# Editing a minibinder against a Methylocapsa response regulator receiver domain

The starting design is a 67-residue minibinder that sets its strands and loops against the helices of its target, a response regulator receiver domain-containing protein from Methylocapsa. All structures and binding outcomes here come from computer prediction, not from the bench.

The target: MPDKSVVLVVEDEPFVRELIVLELEDAGFEVVTAESGDEAAYILPKMARIDLLLTDIRMPGKVNGWFLADMARCRRPNLPVIYTSGFSPQHDKEVEDSIFLPKPYRAGEVLNALRQLNLREAAV

The starting binder: QSYLTLDEFVEEVFDPDFGAGVLLDKKTGDIYIVTKDKRVFNAETDEEVDPDDIDEILRNFSLYLAR

In silico complex, binder last:
């Protein structure tokens, strides 16, 4: 069985994406990336395992972070979701039991947020 | 209360940078890919959807996409 938790990171900015991937890998995650919500939505049903969705809210394309989280929760109703944003979003579109991290953020904040979401389950 | 034709659906969901449109059936949780030439594939299996089923899928997706 794989020992690592799997994170899908959805981030369109290449520099931001590379930094968070490196930090999460250093923290022991297996990281899968997508550059848009549309790509993430295509990848998601093919993933054998996902333990965290980390997604921007606003991204290029037709699938934003709100829809992406809804899509993910259809088949995985308890999937931890962390939204990232450079703005103060309205809190009427998020999936239940999710956390917002304002940009800029660090992997330590992601790990802390994931721990809060997984209080009753093993986390990585 | 409106629904979209396949042509209108492609216009609504197709993203030229991704090269396809993404559909969610919120009733089943299934995700579908719509190509530029209006073919529909199940994203999990990559199998093409039976043409007889497309209208039902479009009705379900239309409801959730409008959110």
């Amino acid at each position: 069985m794989p020992d690592k938790s799997v994170v899908l990171v959805v981030e369109d900015e290449p520099f931001v994406r590379e930094l968070i991937v490196l930090e999460l890998e250093d923290a022991g995650f297996e990281v899968v990336t997508a550059e848009s919500g549309d790509e993430a939505a295509y990848i998601l049903p093919k993933m054998a395992r996902i333990d965290l969705l980390l997604t921007d809210i606003r991204m290029p394309g037709k699938v934003n972070g709100w829809f992406l989280a809804d899509m993910a929760r259809c088949r995985r109703p308890n999937l931890p979701v962390i939204y990232t944003s450079g703005f103060s979003p309205q809190h009427d579109k998020e999936v239940e039991d999710s956390i917002f991290l304002p940009k800029p953020y660090r992997a330590g904040e992601v790990l802390n947020a994931l721990r809060q979401l997984n209080l009753r389950e093993a986390a990585v | 209360q409106s629904y979209l034709t396949l042509d209108e659906f492609v216009e609504e969901v197709f993203d030229p940078d991704f090269g396809a449109g993404v559909l969610l059936d919120k009733k089943t949780g299934d995700i579908y890919i719509v190509t530029k030439d209006k073919r529909v594939f199940n994203a999990e299996t990559d199998e093409e959807v039976d043409p007889d089923d497309i209208d039902e899928i479009l009705r379900n997706f239309s409801l959730y996409l409008a959110r």

The binder's Phe18, Val22, Ile31 and Ile33 cover a target stretch running from Asp38 to Pro45, while its Leu24 rests on the target's Met71 and Cys74. Salt bridges tie the binder's Asp30 and Glu44 to target Arg75, its Asp46 to target Lys46, and its Arg67 to target Asp70. Each candidate is built from and compared with the incumbent, the best design up to that point.

## D15Q

The binder's Asp15 sits in a loop, close to the like charge of the target's Asp38. Does D15Q impair binding?

Prediction: Yes, binding is impaired. The model cannot place this candidate with confidence, so removing the charge is apparently not enough. Glutamine may be too long for the spot.

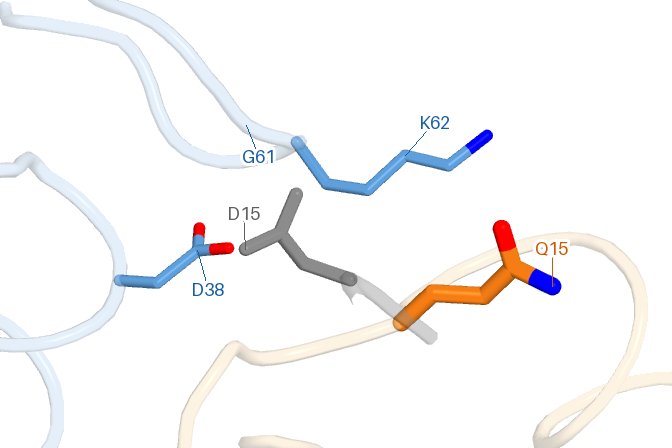
D15Q near the target's Asp38, Gly61 and Lys62, with the old side chain gray, the new one orange and target residues blue. In every panel, a dashed line is a polar contact in that particular model; the text follows the consensus of the predictions, so the two can differ.

## F18K

The binder's Phe18, in a loop, lies across the target's Asp38, Glu39 and Tyr42. Which direction does affinity move with F18K?

Prediction: Downward, with no reliable pose. Lysine looks like a match for two acids, but the flat ring's fit probably matters more than charge.

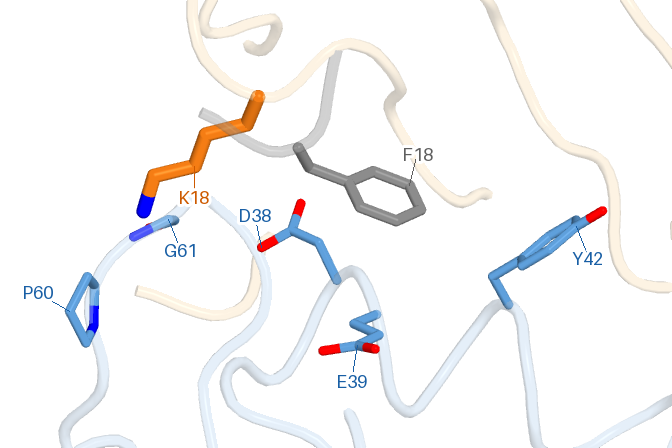
F18K, laid onto the earlier pose, with the target's Asp38, Glu39 and Tyr42.

## A43L and R67Q

In the binder's loops, Ala43 makes a backbone hydrogen bond to target Lys46, and Arg67 a salt bridge to target Asp70. Are these edits a help, a hindrance or neither?

Prediction: A hindrance, and the pose is uncertain. Glutamine gives up a charge pair and leucine may crowd its loop; either could be responsible.

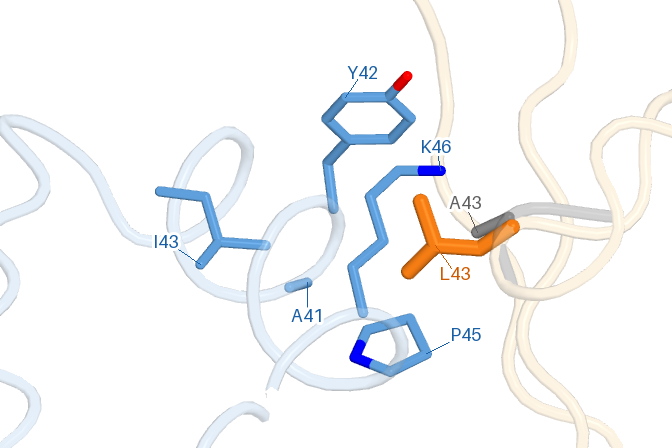
A43L, laid onto the earlier pose, with the target's Tyr42, Pro45 and Lys46.

## D15N and I33L

The binder's Asp15 faces target Asp38, and its Ile33, on the second strand, touches target Tyr42. If it carried both edits, would binding get stronger?

Prediction: Yes, much stronger, and this candidate becomes the incumbent. Asn15 nestles against target Asp38 and hydrogen-bonds to it, while Leu33 keeps the Tyr42 contact. The binder's Val22 also reaches target Val63 and Met71, and its Asp46 settles against target Tyr42. Asparagine plausibly turns repulsion into attraction without glutamine's extra length, though the credit cannot be divided between the edits.

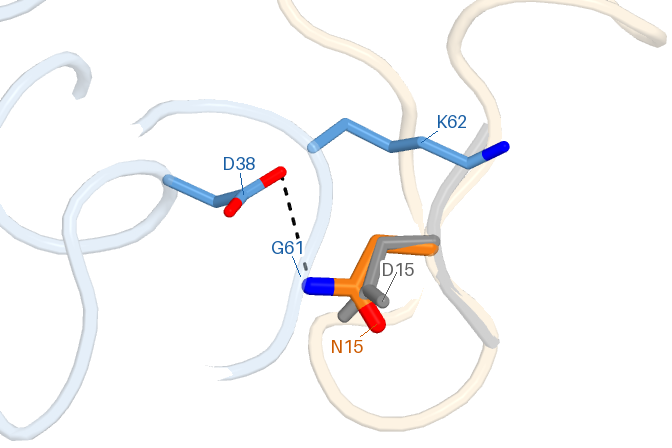
D15N with the target's Asp38, Gly61 and Lys62.

## F18N and E44D

The binder's Phe18 covers target Asp38, Glu39 and Tyr42; its loop residue Glu44 touches target Pro45 and pairs with Arg75. Does this pair of edits impair binding?

Prediction: Yes, severely, and no trustworthy pose emerges. Both side chains shrink, so lost ring surface, shorter reach or both may be to blame.

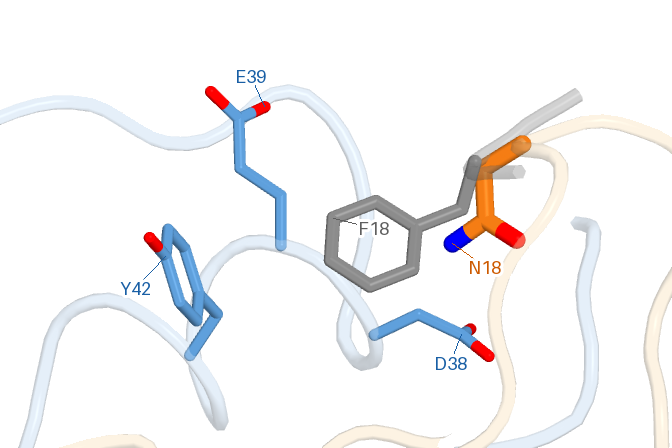
F18N, laid onto the earlier pose, with the target's Asp38, Glu39 and Tyr42.

## F18Y

This edit adds a hydroxyl to the binder ring that lies on target Asp38, Glu39 and Tyr42. Which way does affinity move?

Prediction: Sharply downward. With the pose in doubt, contacts cannot say why. Perhaps the site fits phenylalanine too closely to accept even a hydroxyl.

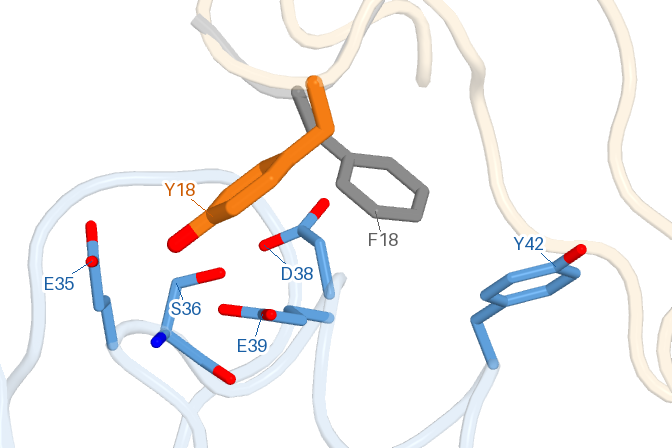
F18Y, laid onto the earlier pose, with the target's Ser36, Asp38, Glu39 and Tyr42.

## E44I

The binder's Glu44 leans on target Pro45 and forms a salt bridge with target Arg75. What is the verdict on E44I: help, hindrance or neither?

Prediction: A major hindrance. Ile44 still touches Pro45, but the bridge is gone. The binder's Val22 also loses target Asp38 and Met71, and its Thr28 loses a backbone hydrogen bond to target Arg75. A greasy side chain may sit poorly beside this basic part of the target.

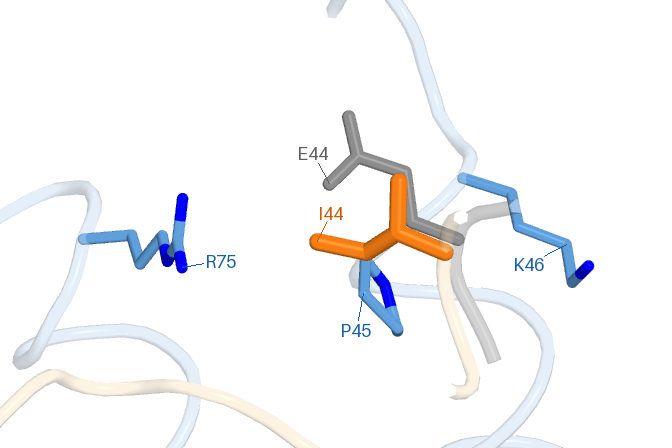
E44I with the target's Pro45, Lys46 and Arg75.

## G29L

The binder's Gly29, on the second strand, only grazes target Cys74 and Arg75. Would G29L make binding stronger?

Prediction: No, it would weaken greatly, and the model finds no convincing placement. Glycine may allow a backbone shape or a close approach that a side chain disturbs.

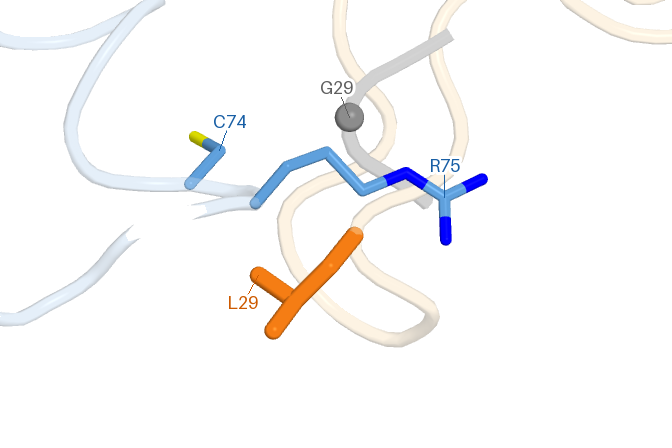
G29L with the target's Cys74 and Arg75.

## L33Y

The incumbent's Leu33 rests against the target's Tyr42. Does L33Y impair binding?

Prediction: No, it improves binding, and this candidate is the new incumbent. Tyr33 keeps the Tyr42 contact, probably offering it a broader, aromatic surface. More contacts appear farther off: the binder's Lys26 meets target Cys74, its Phe61 meets target Phe67, and its Tyr64 hydrogen-bonds to target Asp70. The whole binder may be seated a little differently.

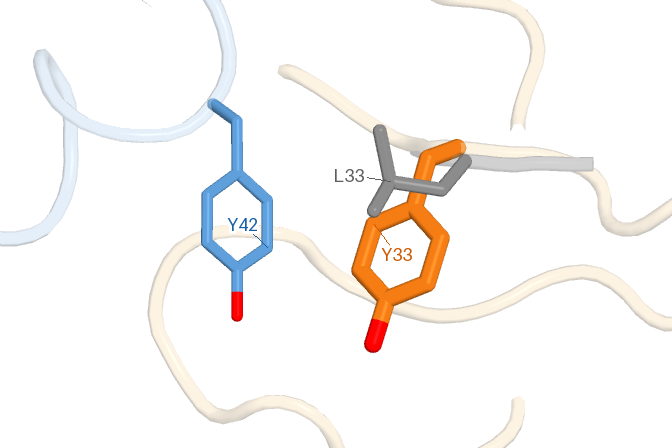
L33Y with the target's Tyr42.

## L24V and D46A

On the binder's first strand, Leu24 contacts target Phe67, Met71 and Cys74. Its Asp46 touches and hydrogen-bonds to target Tyr42 and pairs with target Lys46. Where does affinity go with both edits?

Prediction: Far downward, with no dependable pose. Valine shortens a hydrophobic anchor and alanine removes a polar one; which costs more is unresolved.

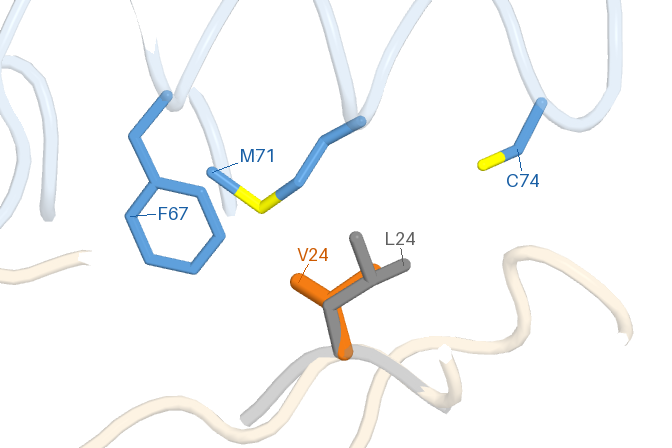
L24V, laid onto the earlier pose, with the target's Phe67, Met71 and Cys74.

## E44L

In the current incumbent, Glu44 touches target Pro45 without a steady salt bridge. Is E44L a help, a hindrance or neither?

Prediction: A hindrance. Leu44 keeps Pro45, and the binder's Ile31 picks up target Ala41, but its Val22 loses target Val63 and Met71, and its Lys26 loses target Cys74. With no bridge to break, the result suggests that a hydrophobic residue here unsettles packing elsewhere.

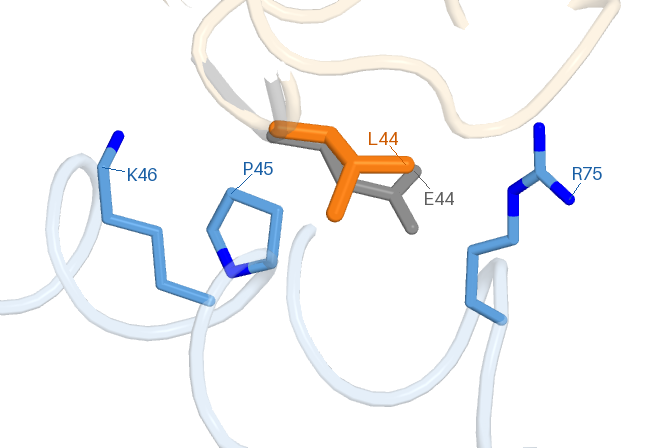
E44L with the target's Pro45, Lys46 and Arg75.

## I31M and Y64K

The binder's Ile31, on the second strand, touches target Pro45 and Met71. Its Tyr64, on the second helix, lies against target Phe67 and Asp70 and hydrogen-bonds to the latter. Would these edits strengthen binding?

Prediction: No, it would become much weaker. Met31 keeps both partners, but Lys64 just brushes target Phe67 and does not pair with Asp70. The binder's Val22 and Lys26 lose contacts too, despite gains at its Ala43 and Glu44. The missing ring is the likelier cause, though it is not tested alone.

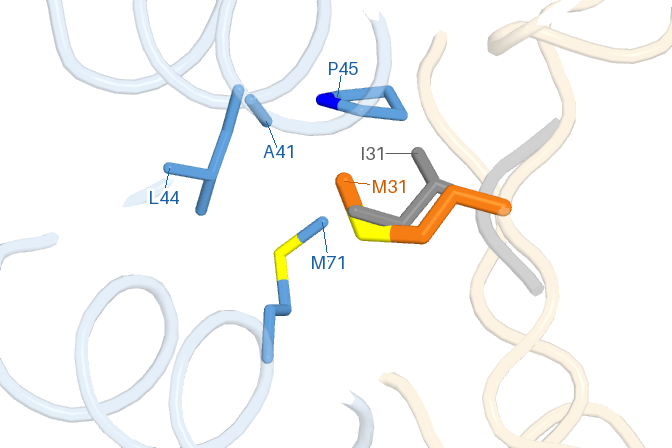
I31M with the target's Ala41, Leu44, Pro45 and Met71.

## N15R

The binder's Asn15 sits against target Asp38 and hydrogen-bonds to it. Does N15R impair binding?

Prediction: Yes, heavily, and the pose becomes unreliable. Arginine offers the complementary charge but, like glutamine, may be too long for a site that suits a short amide.

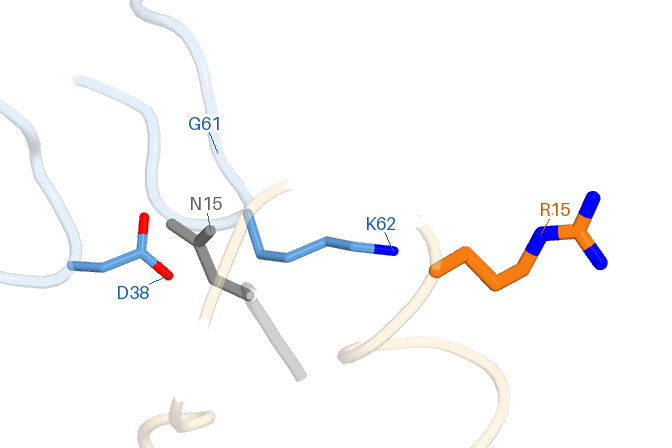
N15R, laid onto the earlier pose, with the target's Asp38, Gly61 and Lys62.

## G29N and D30E

The binder's Gly29 skims target Cys74 and Arg75, and the neighboring Asp30 forms a salt bridge with that arginine. Which direction does affinity take with these edits?

Prediction: Steeply downward. Asn29 touches target Cys74 and makes a backbone hydrogen bond to Arg75, which Glu30 and the binder's Glu44 both bridge. Yet the binder loses the hydrogen bonds from Thr28 to target Arg75 and from Asp46 to target Tyr42, plus Val22's contact with target Asp38. The local gains may come at the price of a shifted fit.

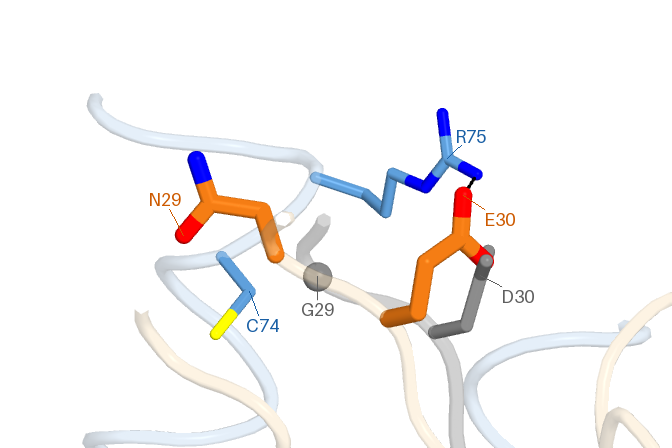
G29N and D30E with the target's Cys74 and Arg75.

## V13F

The binder's Val13, on the first helix, has only glancing contact with target Asp38 and Lys62. Help, hindrance or neither for V13F?

Prediction: A help, and this candidate takes over as incumbent. Phe13 does no more than graze target Lys62, so the contacts do not explain the gain. Better packing within the binder is one possibility.

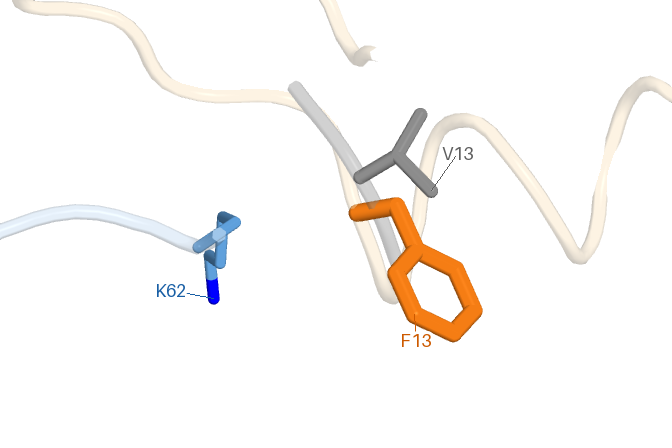
V13F with the target's Lys62.

## E44W and F61I

The binder's Glu44 touches target Pro45, and its Phe61, on the second helix, meets target Phe67. If it carried both edits, would it bind more tightly?

Prediction: No, far less tightly. Trp44 lies against target Pro45 and Arg75, while Ile61 has no lasting contact. The binder's Lys26 trades target Cys74 for a salt bridge to Asp70, and its Val22 loses target Val63 and Met71. The losses echo E44L, but the missing ring at position 61 may contribute too.

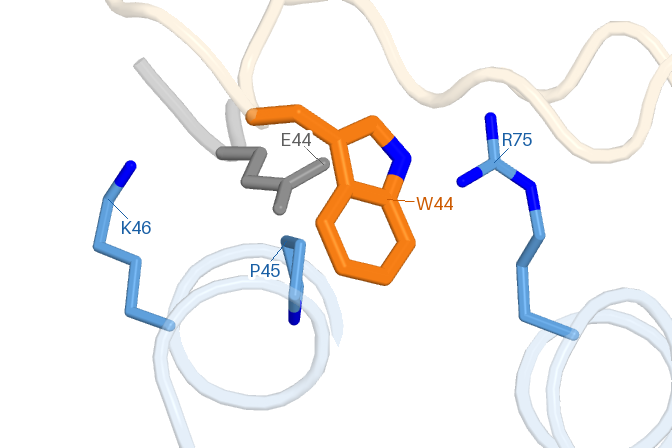
E44W with the target's Pro45, Lys46 and Arg75.

## F18M and G29V

The binder's Phe18 spans target Asp38, Glu39 and Tyr42, while its Gly29 hardly reaches target Cys74 and Arg75. Do these edits impair binding?

Prediction: Yes, greatly. Met18 keeps all three partners, and Val29 contacts both of its own, adding a backbone hydrogen bond to Arg75. However, the binder's Thr28 loses its bond to that arginine, its Val22 leaves target Val63, and its Asp46 no longer lies snug on target Tyr42. Either edit could be disturbing the fit.

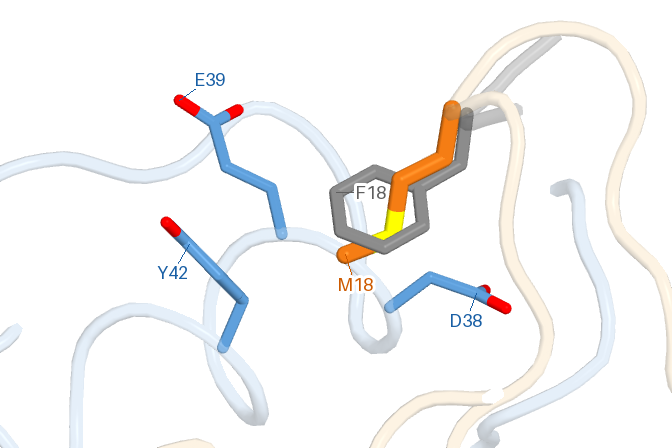
F18M with the target's Asp38, Glu39 and Tyr42.

## F18M and F61Y

The binder's Phe18 lies on target Asp38, Glu39 and Tyr42, and its Phe61 on target Phe67. Which way does affinity move when both are edited?

Prediction: A long way down, with no credible pose. Methionine is common to two large losses, which hints that it is a poor stand-in for the ring, but it never appears alone.

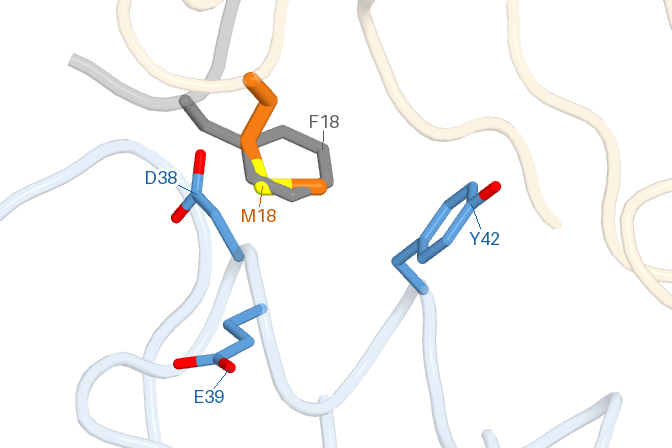
F18M, with the target's Asp38, Glu39 and Tyr42.

## D30G

The binder's Asp30 forms a salt bridge with target Arg75. Is D30G a help, a hindrance or neither?

Prediction: Neither, really, and the incumbent stays. Gly30 scarcely reaches Arg75, but the binder's Glu44 now bridges to it, which may make up for the loss.

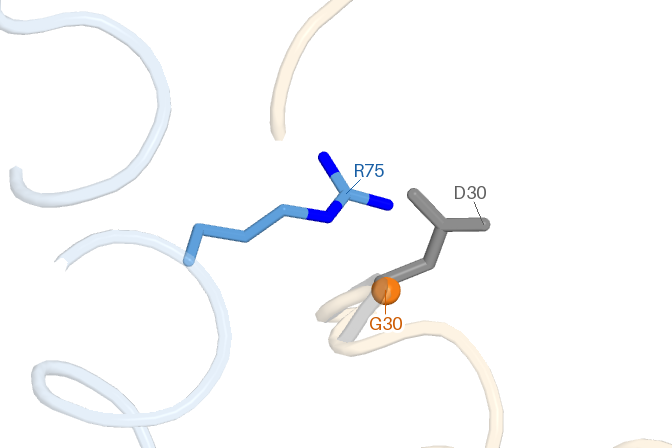
D30G with the target's Arg75.

## The final design

The best design overall carries V13F, D15N and I33Y, the last reached by way of leucine. It is predicted to bind far better than the start, with a confidently modelled interface.

Its sequence: QSYLTLDEFVEEFFNPDFGAGVLLDKKTGDIYYVTKDKRVFNAETDEEVDPDDIDEILRNFSLYLAR

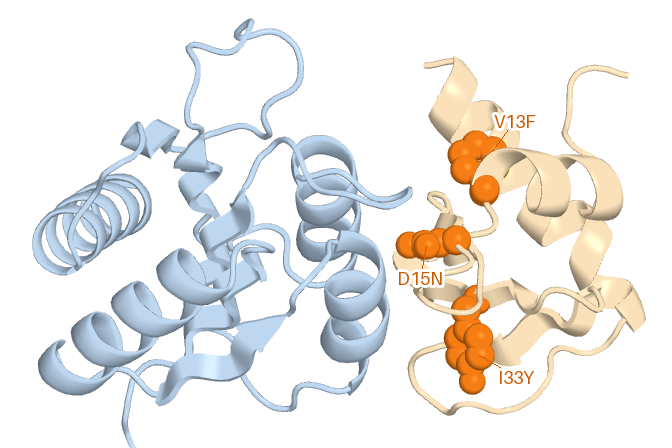
The final complex, with the target pale blue, the binder pale orange and side chains that differ from the start as orange spheres.

## What this target wants from a binder

Along the target's Asp38 to Tyr42, the predictions favor fit over charge matching. They prefer a short, neutral asparagine at binder position 15, phenylalanine at 18 and tyrosine at 33. Lysine at 18 and arginine at 15 both fare poorly despite the nearby acids, and even tyrosine cannot replace Phe18.

The binder's Val22, Leu24 and Ile31 supply hydrophobic contact around target Met71, while its Phe61 and Tyr64 bring rings to target Phe67. Its Asp46 and Arg67 pair with target Lys46 and Asp70. The predictions favor keeping these, though they are edited only in pairs or, for Val22, not at all. Phenylalanine is also favored at binder position 13, for reasons the interface does not reveal.

Near target Arg75, the predictions favor glycine at binder position 29 and glutamate at 44, while the binder's Asp30 appears dispensable with Glu44 present. They argue against a side chain at 29, a hydrophobic residue at 44, and edits that add local contacts while loosening Val22 or the backbone hydrogen bond from the binder's Thr28.